Engineer: The target is a DUF1802 family protein from Verrucomicrobiota.

Target sequence: MAVFFKDWAVICEAIGQGEQDVILRKGGIHEGREGFSFKHEEFYLFPTLFHAQGDMVKAPWDELAPQLARGKAWELGDQVSIKYRCRVLKAETLTDWAEVQSLDSRHIWKEEIIRERFDWAGKGMSEGSIHVAYLKVEVLDEPLELHYEKSMGGCRSWLEMPL

Starting minibinder: MVVYEGPNFRLERKEFKSKRGREKALFLLQYRTKNGKWRALVLVIPLSQAPELIRALEKPIKEGDPEELYRVMIEMQREVFRR

A model of the two together, with the target as the first chain:
């Protein structure tokens, strides 16, 4: 069984190109039963075509994002190229906003986006949290070529399927 | 900056300073697969290595061969990653 982690195409590229080496996920979020968890120490990056990703990332990635998404979500039968595999070196939940801010140079999200994820309950920064995974990336020798199926969709971070 | 634009593919180059202060070149290759769909390939390398990549891409650009451009760019990425 191969394990895939879903993130925006522009984030997958930033990780794959060595310009980002952390994943930051909204604290307290529930994404089905599995959610974002540190159970999976190795995974492929599965790019999603979120239409607004360019509005949420820093230059020059904001200009790149529309080119990667091409204005549409994946459709059944589309060829999805899986180019990157990650290992989790460390995972933690941060509750101190200053520590979260210190990660700014390790990712391409705009600070306001990360602030919203940290203050997920809207109760102020003293009560916020965010989940962090620190990554090592591998560029695959040969991309995995998947044909998009119904089972790959939905609002979840993790996919598991045979190769 | 557009390095090449043609009916089958487009190659664009951008220069930026990474948040760690290093000069980088970002290349975006967009091309049409045999199935008629557009694909994109992103490559970020040290700015000092951009001339070497441009030289390696000259032949596939002249030949109109975006699959070869893709292969050369992936090869460059692996060399940079290993160093």
């Amino acid at each position: 069984m191969a394990v895939f982690f879903k993130d925006w195409a522009v984030i997958c590229e930033a990780i794959g190109q060595g310009e980002q080496d952390v994943i930051l996920r909204k604290g307290g979020i529930h994404e089905g039963r599995e959610g974002f968890s540190f159970k999976h120490e190795e995974f492929y990056l599965f790019p999603t075509l979120f239409h607004a990703q360019g509005d949420m990332v820093k230059a020059p990635w904001d200009e790149l994002a529309p080119q990667l998404a091409r204005g549409k979500a994946w459709e059944l039968g589309d060829q999805v190229s899986i180019k990157y595999r990650c290992r989790v070196l460390k995972a933690e939940t941060l509750t101190d906003w200053a520590e979260v801010q210190s990660l700014d140079s390790r990712h391409i999200w705009k600070e306001e986006i990360i602030r919203e994820r940290f203050d997920w309950a809207g109760k102020g920064m003293s009560e916020g949290s965010i989940h962090v995974a620190y990554l090592k990336v591998e560029v695959l020798d040969e991309p995995l070529e998947l044909h998009y199926e119904k089972s790959m969709g939905g609002c979840r971070s993790w996919l598991e399927m045979p190769l | 900056m557009v390095v090449y634009e043609g009916p089958n593919f487009r190659l664009e180059r951008k220069e930026f300073k990474s948040k760690r202060g290093r000069e980088k070149a970002l290349f975006l290759l967009q091309y049409r697969t045999k199935n008629g769909k557009w694909r994109a390939l992103v490559l970020v390398i040290p700015l000092s290595q951009a001339p070497e990549l441009i030289r390696a891409l000259e032949k596939p650009i002249k030949e109109g061969d975006p699959e070869e451009l893709y292969r050369v760019m992936i090869e460059m990425q692996r060399e940079v990653f290993r160093r």

Analyst: Every structure and outcome here is computed, with no experimental confirmation.

Engineer: Is the binder mutation Arg39Met affinity-enhancing, affinity-reducing or affinity-neutral?

Analyst: Affinity-neutral, by prediction. In the binder's fourth strand, Arg39 hydrogen-bonds to target Ser81 and forms a salt bridge with target Glu145. Methionine can do neither and only grazes Ser81. Those polar contacts seem to add little, perhaps because water satisfies the same groups nearly as well. The starting design remains the parent sequence.

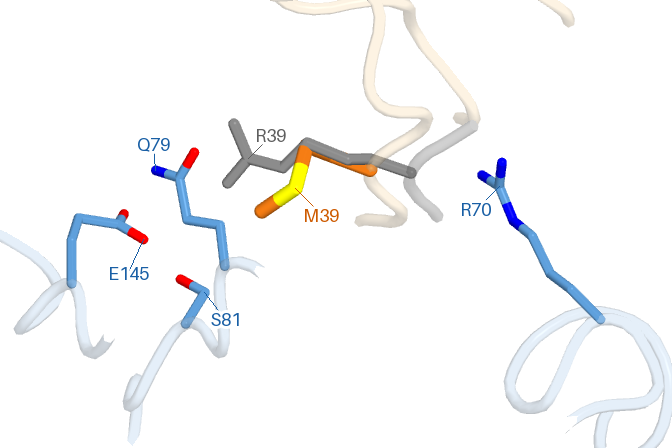
Arg39Met, with the old side chain in gray, the new one in orange, and target Arg70, Gln79, Ser81 and Glu145 in blue. Dashes in these pictures mark polar contacts in a single prediction; the discussion ignores those that don't recur across predictions.

Engineer: What is the net effect on binding when the parent sequence takes on Lys14Glu?

Analyst: A predicted net loss. Lys14, in the binder's second strand, forms a salt bridge with target Glu63, whereas glutamate finds no lasting partner. Reversing the charge probably replaces attraction with repulsion. A new contact between binder Phe81 and target Gly16 does not compensate, so Lys14 stays.

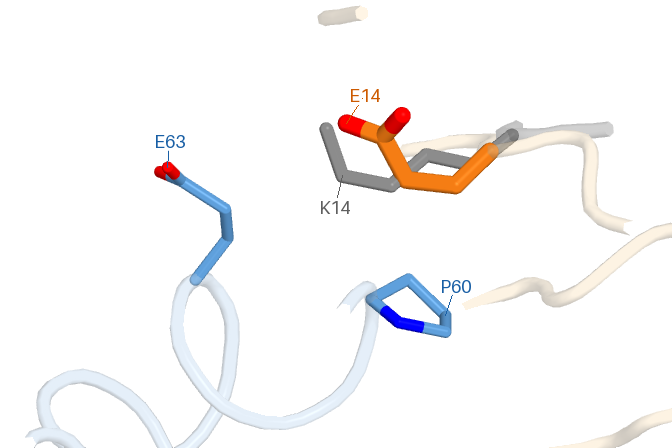
Lys14Glu with target Pro60 and Glu63.

Engineer: Rank Trp38Met against the parent sequence: which binds more strongly?

Analyst: The parent sequence is predicted to, and is kept. Trp38, in the binder's fourth strand, rests against target Arg70, which methionine scarcely reaches. A broad aromatic ring suits arginine's flat, charged end, and a slender, flexible chain is probably a poor substitute.

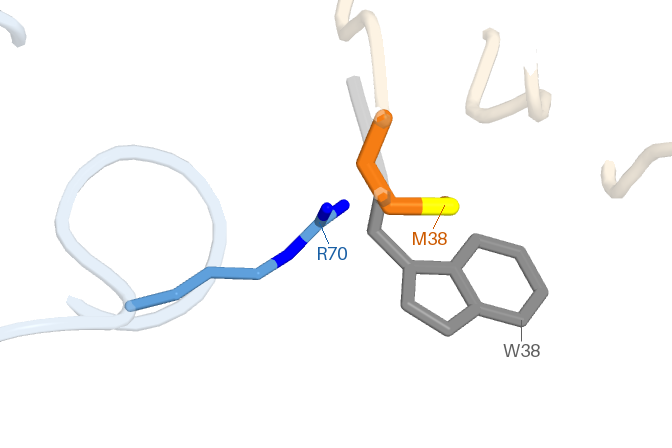
Trp38Met with target Arg70.

Engineer: How would binding shift if the binder took on Leu43Gln?

Analyst: It is expected to weaken, so Leu43 stays. Either residue at this fourth-strand position only brushes target Gln17. The variant even gains contacts, from binder Lys14, Gln77 and Phe81 to target Glu63, Tyr84 and Gly16 respectively. The contacts don't explain this loss.

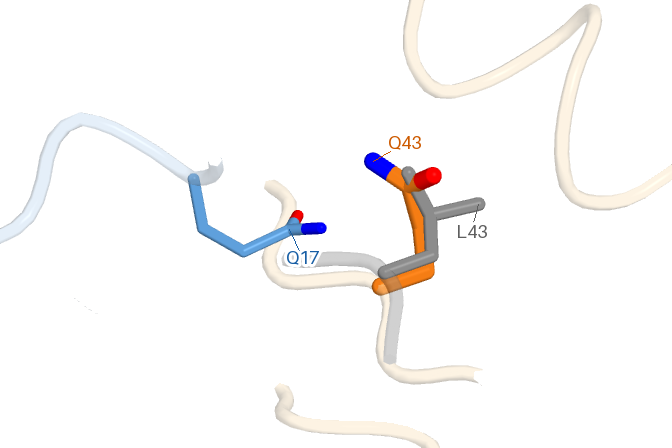
Leu43Gln with target Gln17.

Engineer: Does Phe16Ile improve binding, or is it a liability?

Analyst: It's a predicted liability and is dropped. Phe16, in the binder's second strand, lies against target Glu19 and Pro60, while isoleucine reaches only Pro60. The shorter, branched side chain apparently covers too little surface, even though binder Arg20 no longer sits near the like charge of target Arg106.

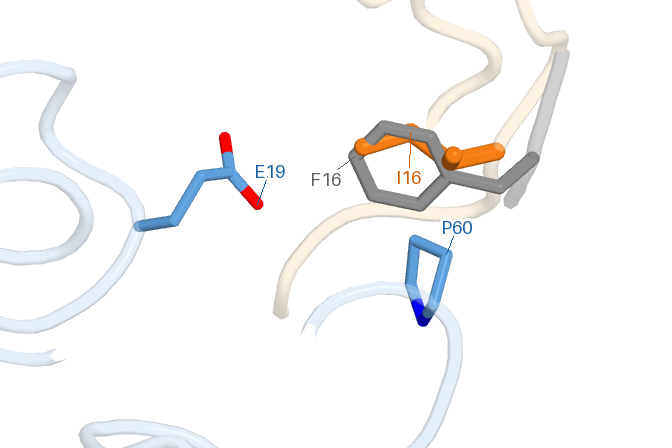
Phe16Ile with target Glu19 and Pro60.

Engineer: How would you categorise Val42Leu?

Analyst: As strongly affinity-reducing in the prediction. Val42, in the binder's fourth strand, nestles against target Glu13 and Leu64 while its backbone hydrogen-bonds to target Gln17. With leucine, the binder cannot be placed reliably, so its new contacts are unknown. One inference is that the site is too snug for a longer side chain. Val42 stays.

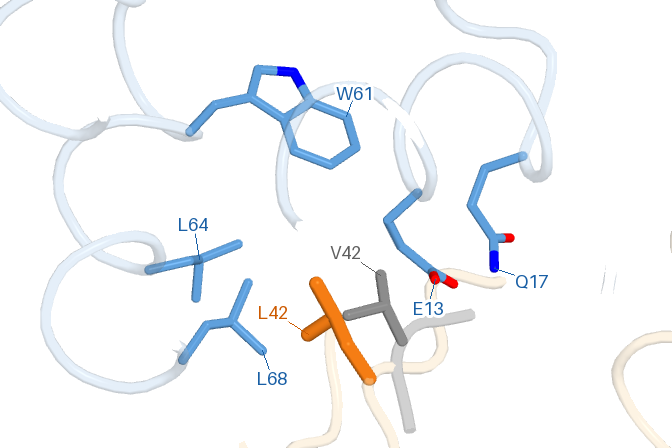
Val42Leu with target Glu13, Gln17, Trp61, Leu64 and Leu68.

Engineer: What net effect does Lys37Phe have?

Analyst: A computed net gain in binding. This fourth-strand position gives up a salt bridge with target Asp78, and the new ring settles against target Gln79 and His147. Polar side chains also offer flat faces, and covering them may be worth more than a flexible charge pair. Phe37 enters the parent sequence.

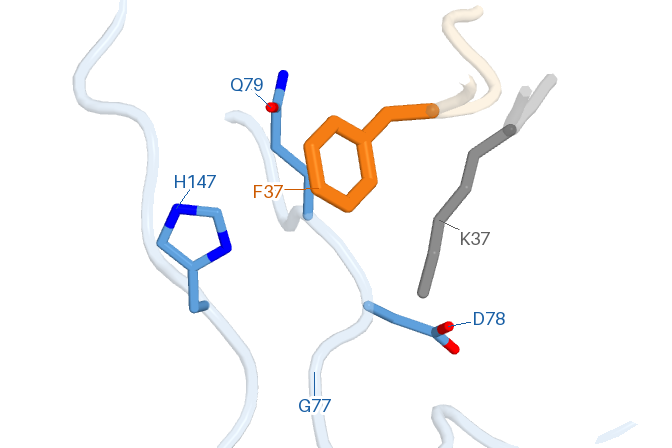
Lys37Phe, with the old binder laid onto the new pose, and target Gly77, Asp78, Gln79 and His147.

Engineer: Which binds more strongly, this new parent sequence or its Leu28Phe variant?

Analyst: The variant is predicted to, and is carried forward. In the binder's third strand, Leu28 touches target Leu64 and Gln67, while phenylalanine meets Gln67 and Leu68. Binder Gln30 replaces binder Glu12 in hydrogen-bonding to Gln67, and binder Trp38 gains contact with Leu68. The larger ring plausibly seats the sheet better against this target helix.

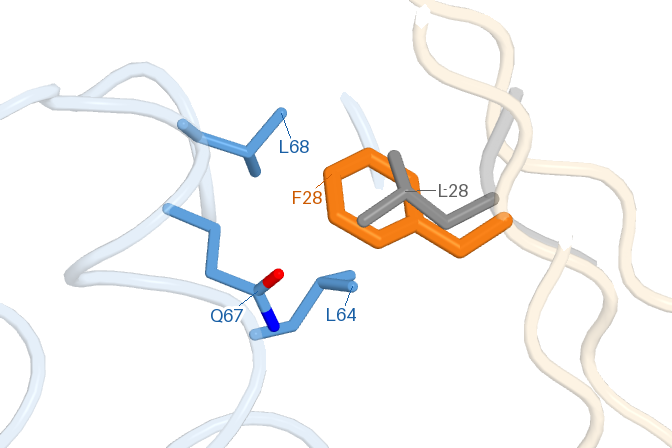
Leu28Phe with target Leu64, Gln67 and Leu68.

Engineer: Would binding shift with Ala56Gln?

Analyst: Probably not, according to the prediction. Position 56 lies in the binder's first helix, where neither residue keeps in contact with the target, which likely explains the indifference. The parent sequence keeps alanine.

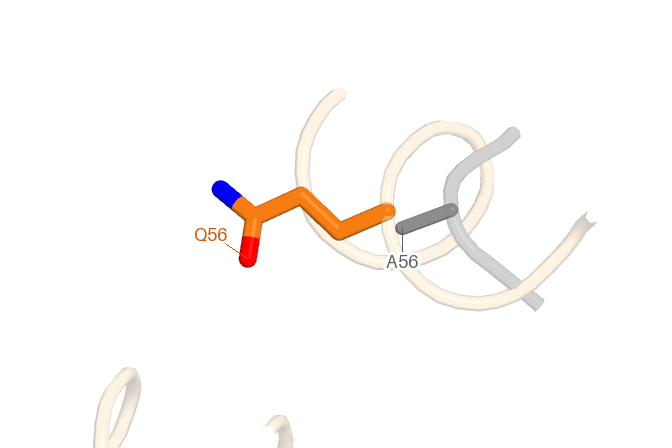
Ala56Gln, with no target residue close enough to be drawn.

Engineer: Is Gln77Ser an improvement or a liability?

Analyst: It improves modelled binding and joins the parent sequence. In the binder's second helix, serine retains glutamine's hydrogen bond to target Gln17 and its contact with target Val139, though it stops packing against Gln17. Binder Leu41 now touches target Lys83, and binder Arg78 touches Val139. The shorter side chain may let its neighbours approach while preserving the hydrogen bond.

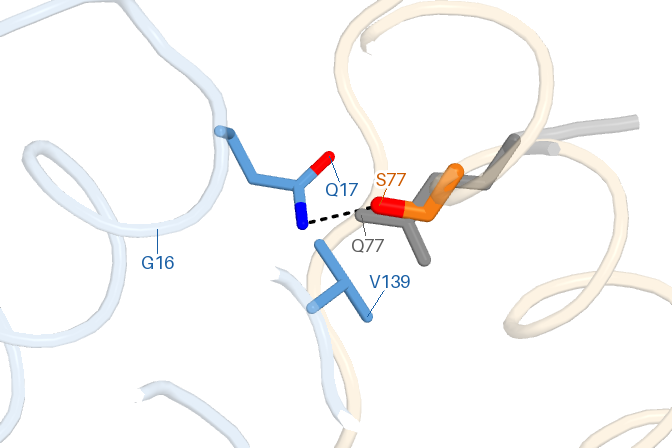
Gln77Ser with target Gly16, Gln17 and Val139.

Engineer: Does Trp38Val enhance affinity, reduce it or leave it alone?

Analyst: It sharply reduces predicted affinity and is discarded. In this parent sequence, binder Trp38 lies against both target Leu68 and Arg70. With valine, no dependable arrangement of the complex emerges. As with methionine, the missing ring is the likely cause, and valine has even less reach.

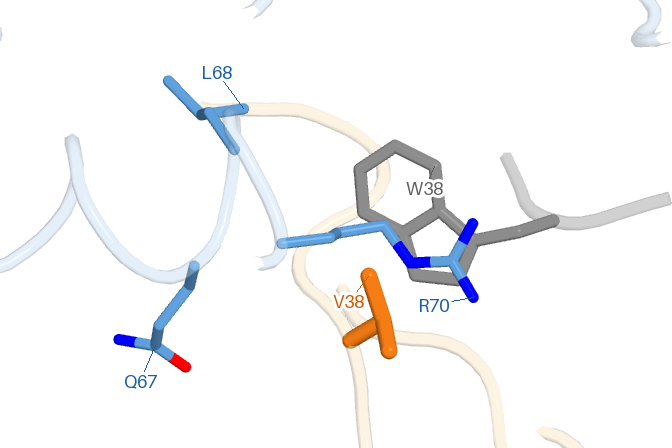
Trp38Val laid onto the earlier design's pose, with target Gln67, Leu68 and Arg70.

Engineer: What is the net effect of Ser77Asp?

Analyst: A large predicted loss in binding. Aspartate forfeits the hydrogen bond to target Gln17 and hardly meets target Val139. Binder Arg10 and Ala40 also lose hydrogen bonds to target Gln67 and Lys83, and binder Trp38 leaves target Leu68. Since neutral glutamine and serine both fit, the cost may come from partly burying a negative charge. Ser77 stays.

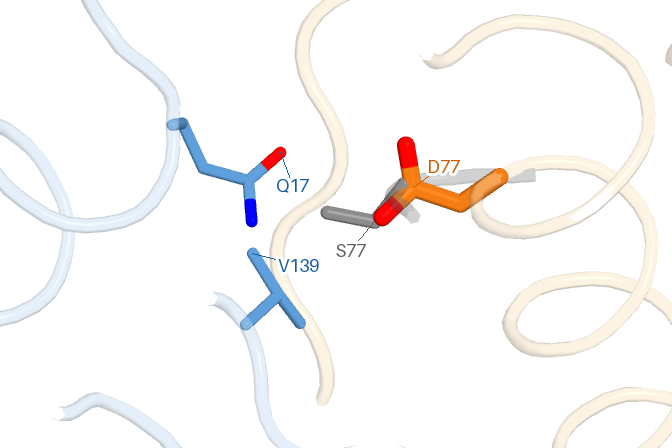
Ser77Asp with target Gln17 and Val139.

Engineer: How does Phe81Leu rank against the parent sequence?

Analyst: The variant appears stronger in the prediction and becomes the parent sequence. Phe81, in the binder's second helix, by now touches target Gly16, Gln17, Gly18, Val137 and Val139. Leucine keeps only the valines, but binder Ile74 gains contact with Val139 and binder Arg78 hydrogen-bonds to that residue's backbone. Less bulk may let the helix sit better along the target strand.

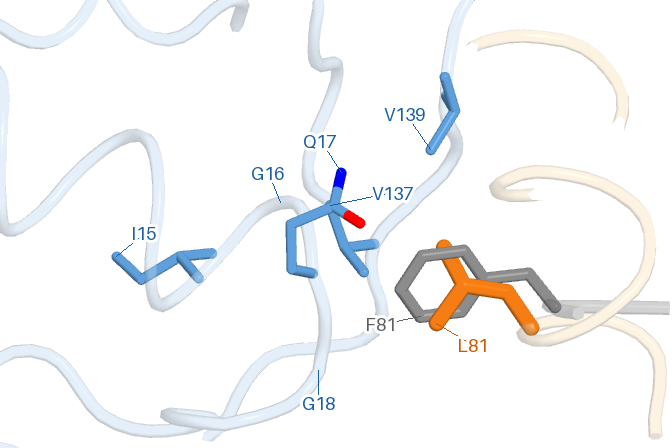
Phe81Leu with target Ile15, Gly16, Gln17, Gly18, Val137 and Val139.

Engineer: How would binding respond to Lys14Phe?

Analyst: It is expected to weaken greatly, so lysine stays. Binder Lys14 now lies along target Glu63 and Leu64 as well as pairing with Glu63's charge. Phenylalanine retains only Leu64. Binder Gln30 also loses its hydrogen bond to target Gln67, and target Val139 loses its packing with binder Ser77 and its hydrogen bond with binder Arg78. Together with the Lys14Glu round, this suggests that the positive charge matters.

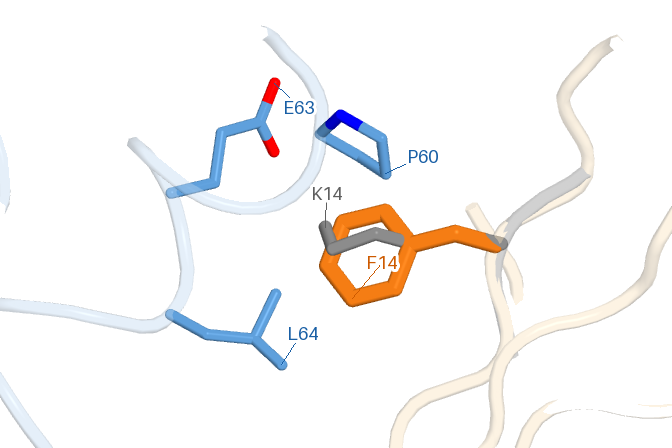
Lys14Phe with target Pro60, Glu63 and Leu64.

Engineer: With Leu81 in place, does Trp38Val help binding or hinder it?

Analyst: It's a severe predicted liability and is again dropped. Binder Trp38 here leans only on target Arg70, yet valine still leaves the binder without a credible placement. The importance of tryptophan therefore seems not to depend on its contact with target Leu68.

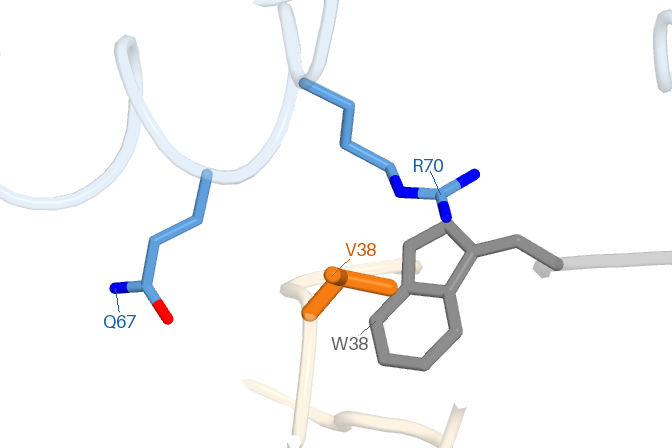
Trp38Val laid onto the earlier design's pose, with target Gln67 and Arg70.

Engineer: Which category does Trp38Ala fall into?

Analyst: Strongly affinity-reducing, as computed. A methyl group replaces the binder ring that covers target Arg70, and the modelled complex is too uncertain to interpret. Methionine, valine and alanine all point to a need for a large, probably aromatic, surface here. Trp38 stays.

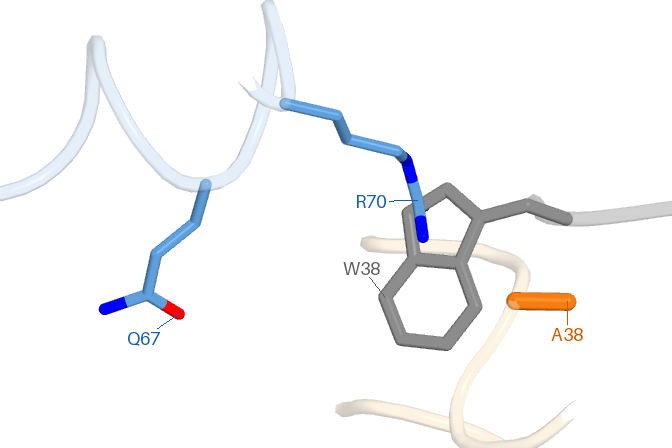
Trp38Ala with target Gln67 and Arg70.

Engineer: Which design is best overall?

Analyst: Lys37Phe+Leu28Phe+Gln77Ser+Phe81Leu, which has a confidently modelled interface and is predicted to bind far better than the start.

Its sequence: MVVYEGPNFRLERKEFKSKRGREKALFFLQYRTKNGFWRALVLVIPLSQAPELIRALEKPIKEGDPEELYRVMIEMSREVLRR

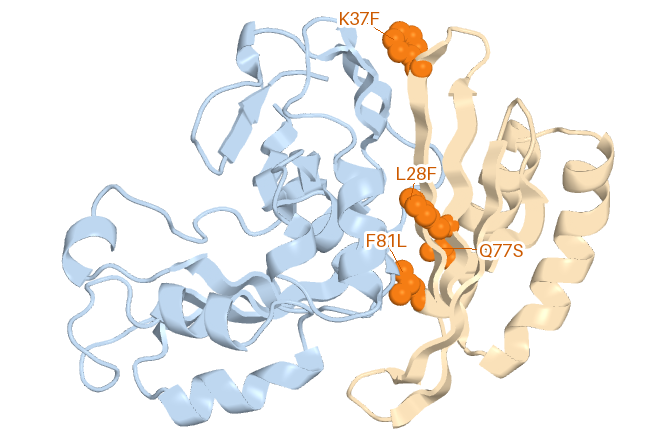
The whole final complex, with the target in pale blue, the binder in pale orange and the side chains that differ from the start as orange spheres.

Engineer: What does this target want from a binder?

Analyst: The predictions favor aromatic side chains on the binder's strands: Trp38 against target Arg70, Phe16 against target Glu19 and Pro60, Phe28 against target Leu64, Gln67 and Leu68, and Phe37 against target Gln79 and His147. They also favor a compact Val42 where the binder's backbone bonds to target Gln17, and a positive Lys14 facing target Glu63. Salt bridges differ in value, as those from binder positions 37 and 39 appear dispensable.

On the binder's second helix, they favor less bulk near target Val139: a small, neutral hydrogen-bonding residue at 77 and leucine at 81. The binder changes they disfavor are shrinking Trp38 or Phe16, lengthening Val42, removing the positive charge at 14, placing an acid at 77 and, for reasons the contacts leave open, putting glutamine at 43.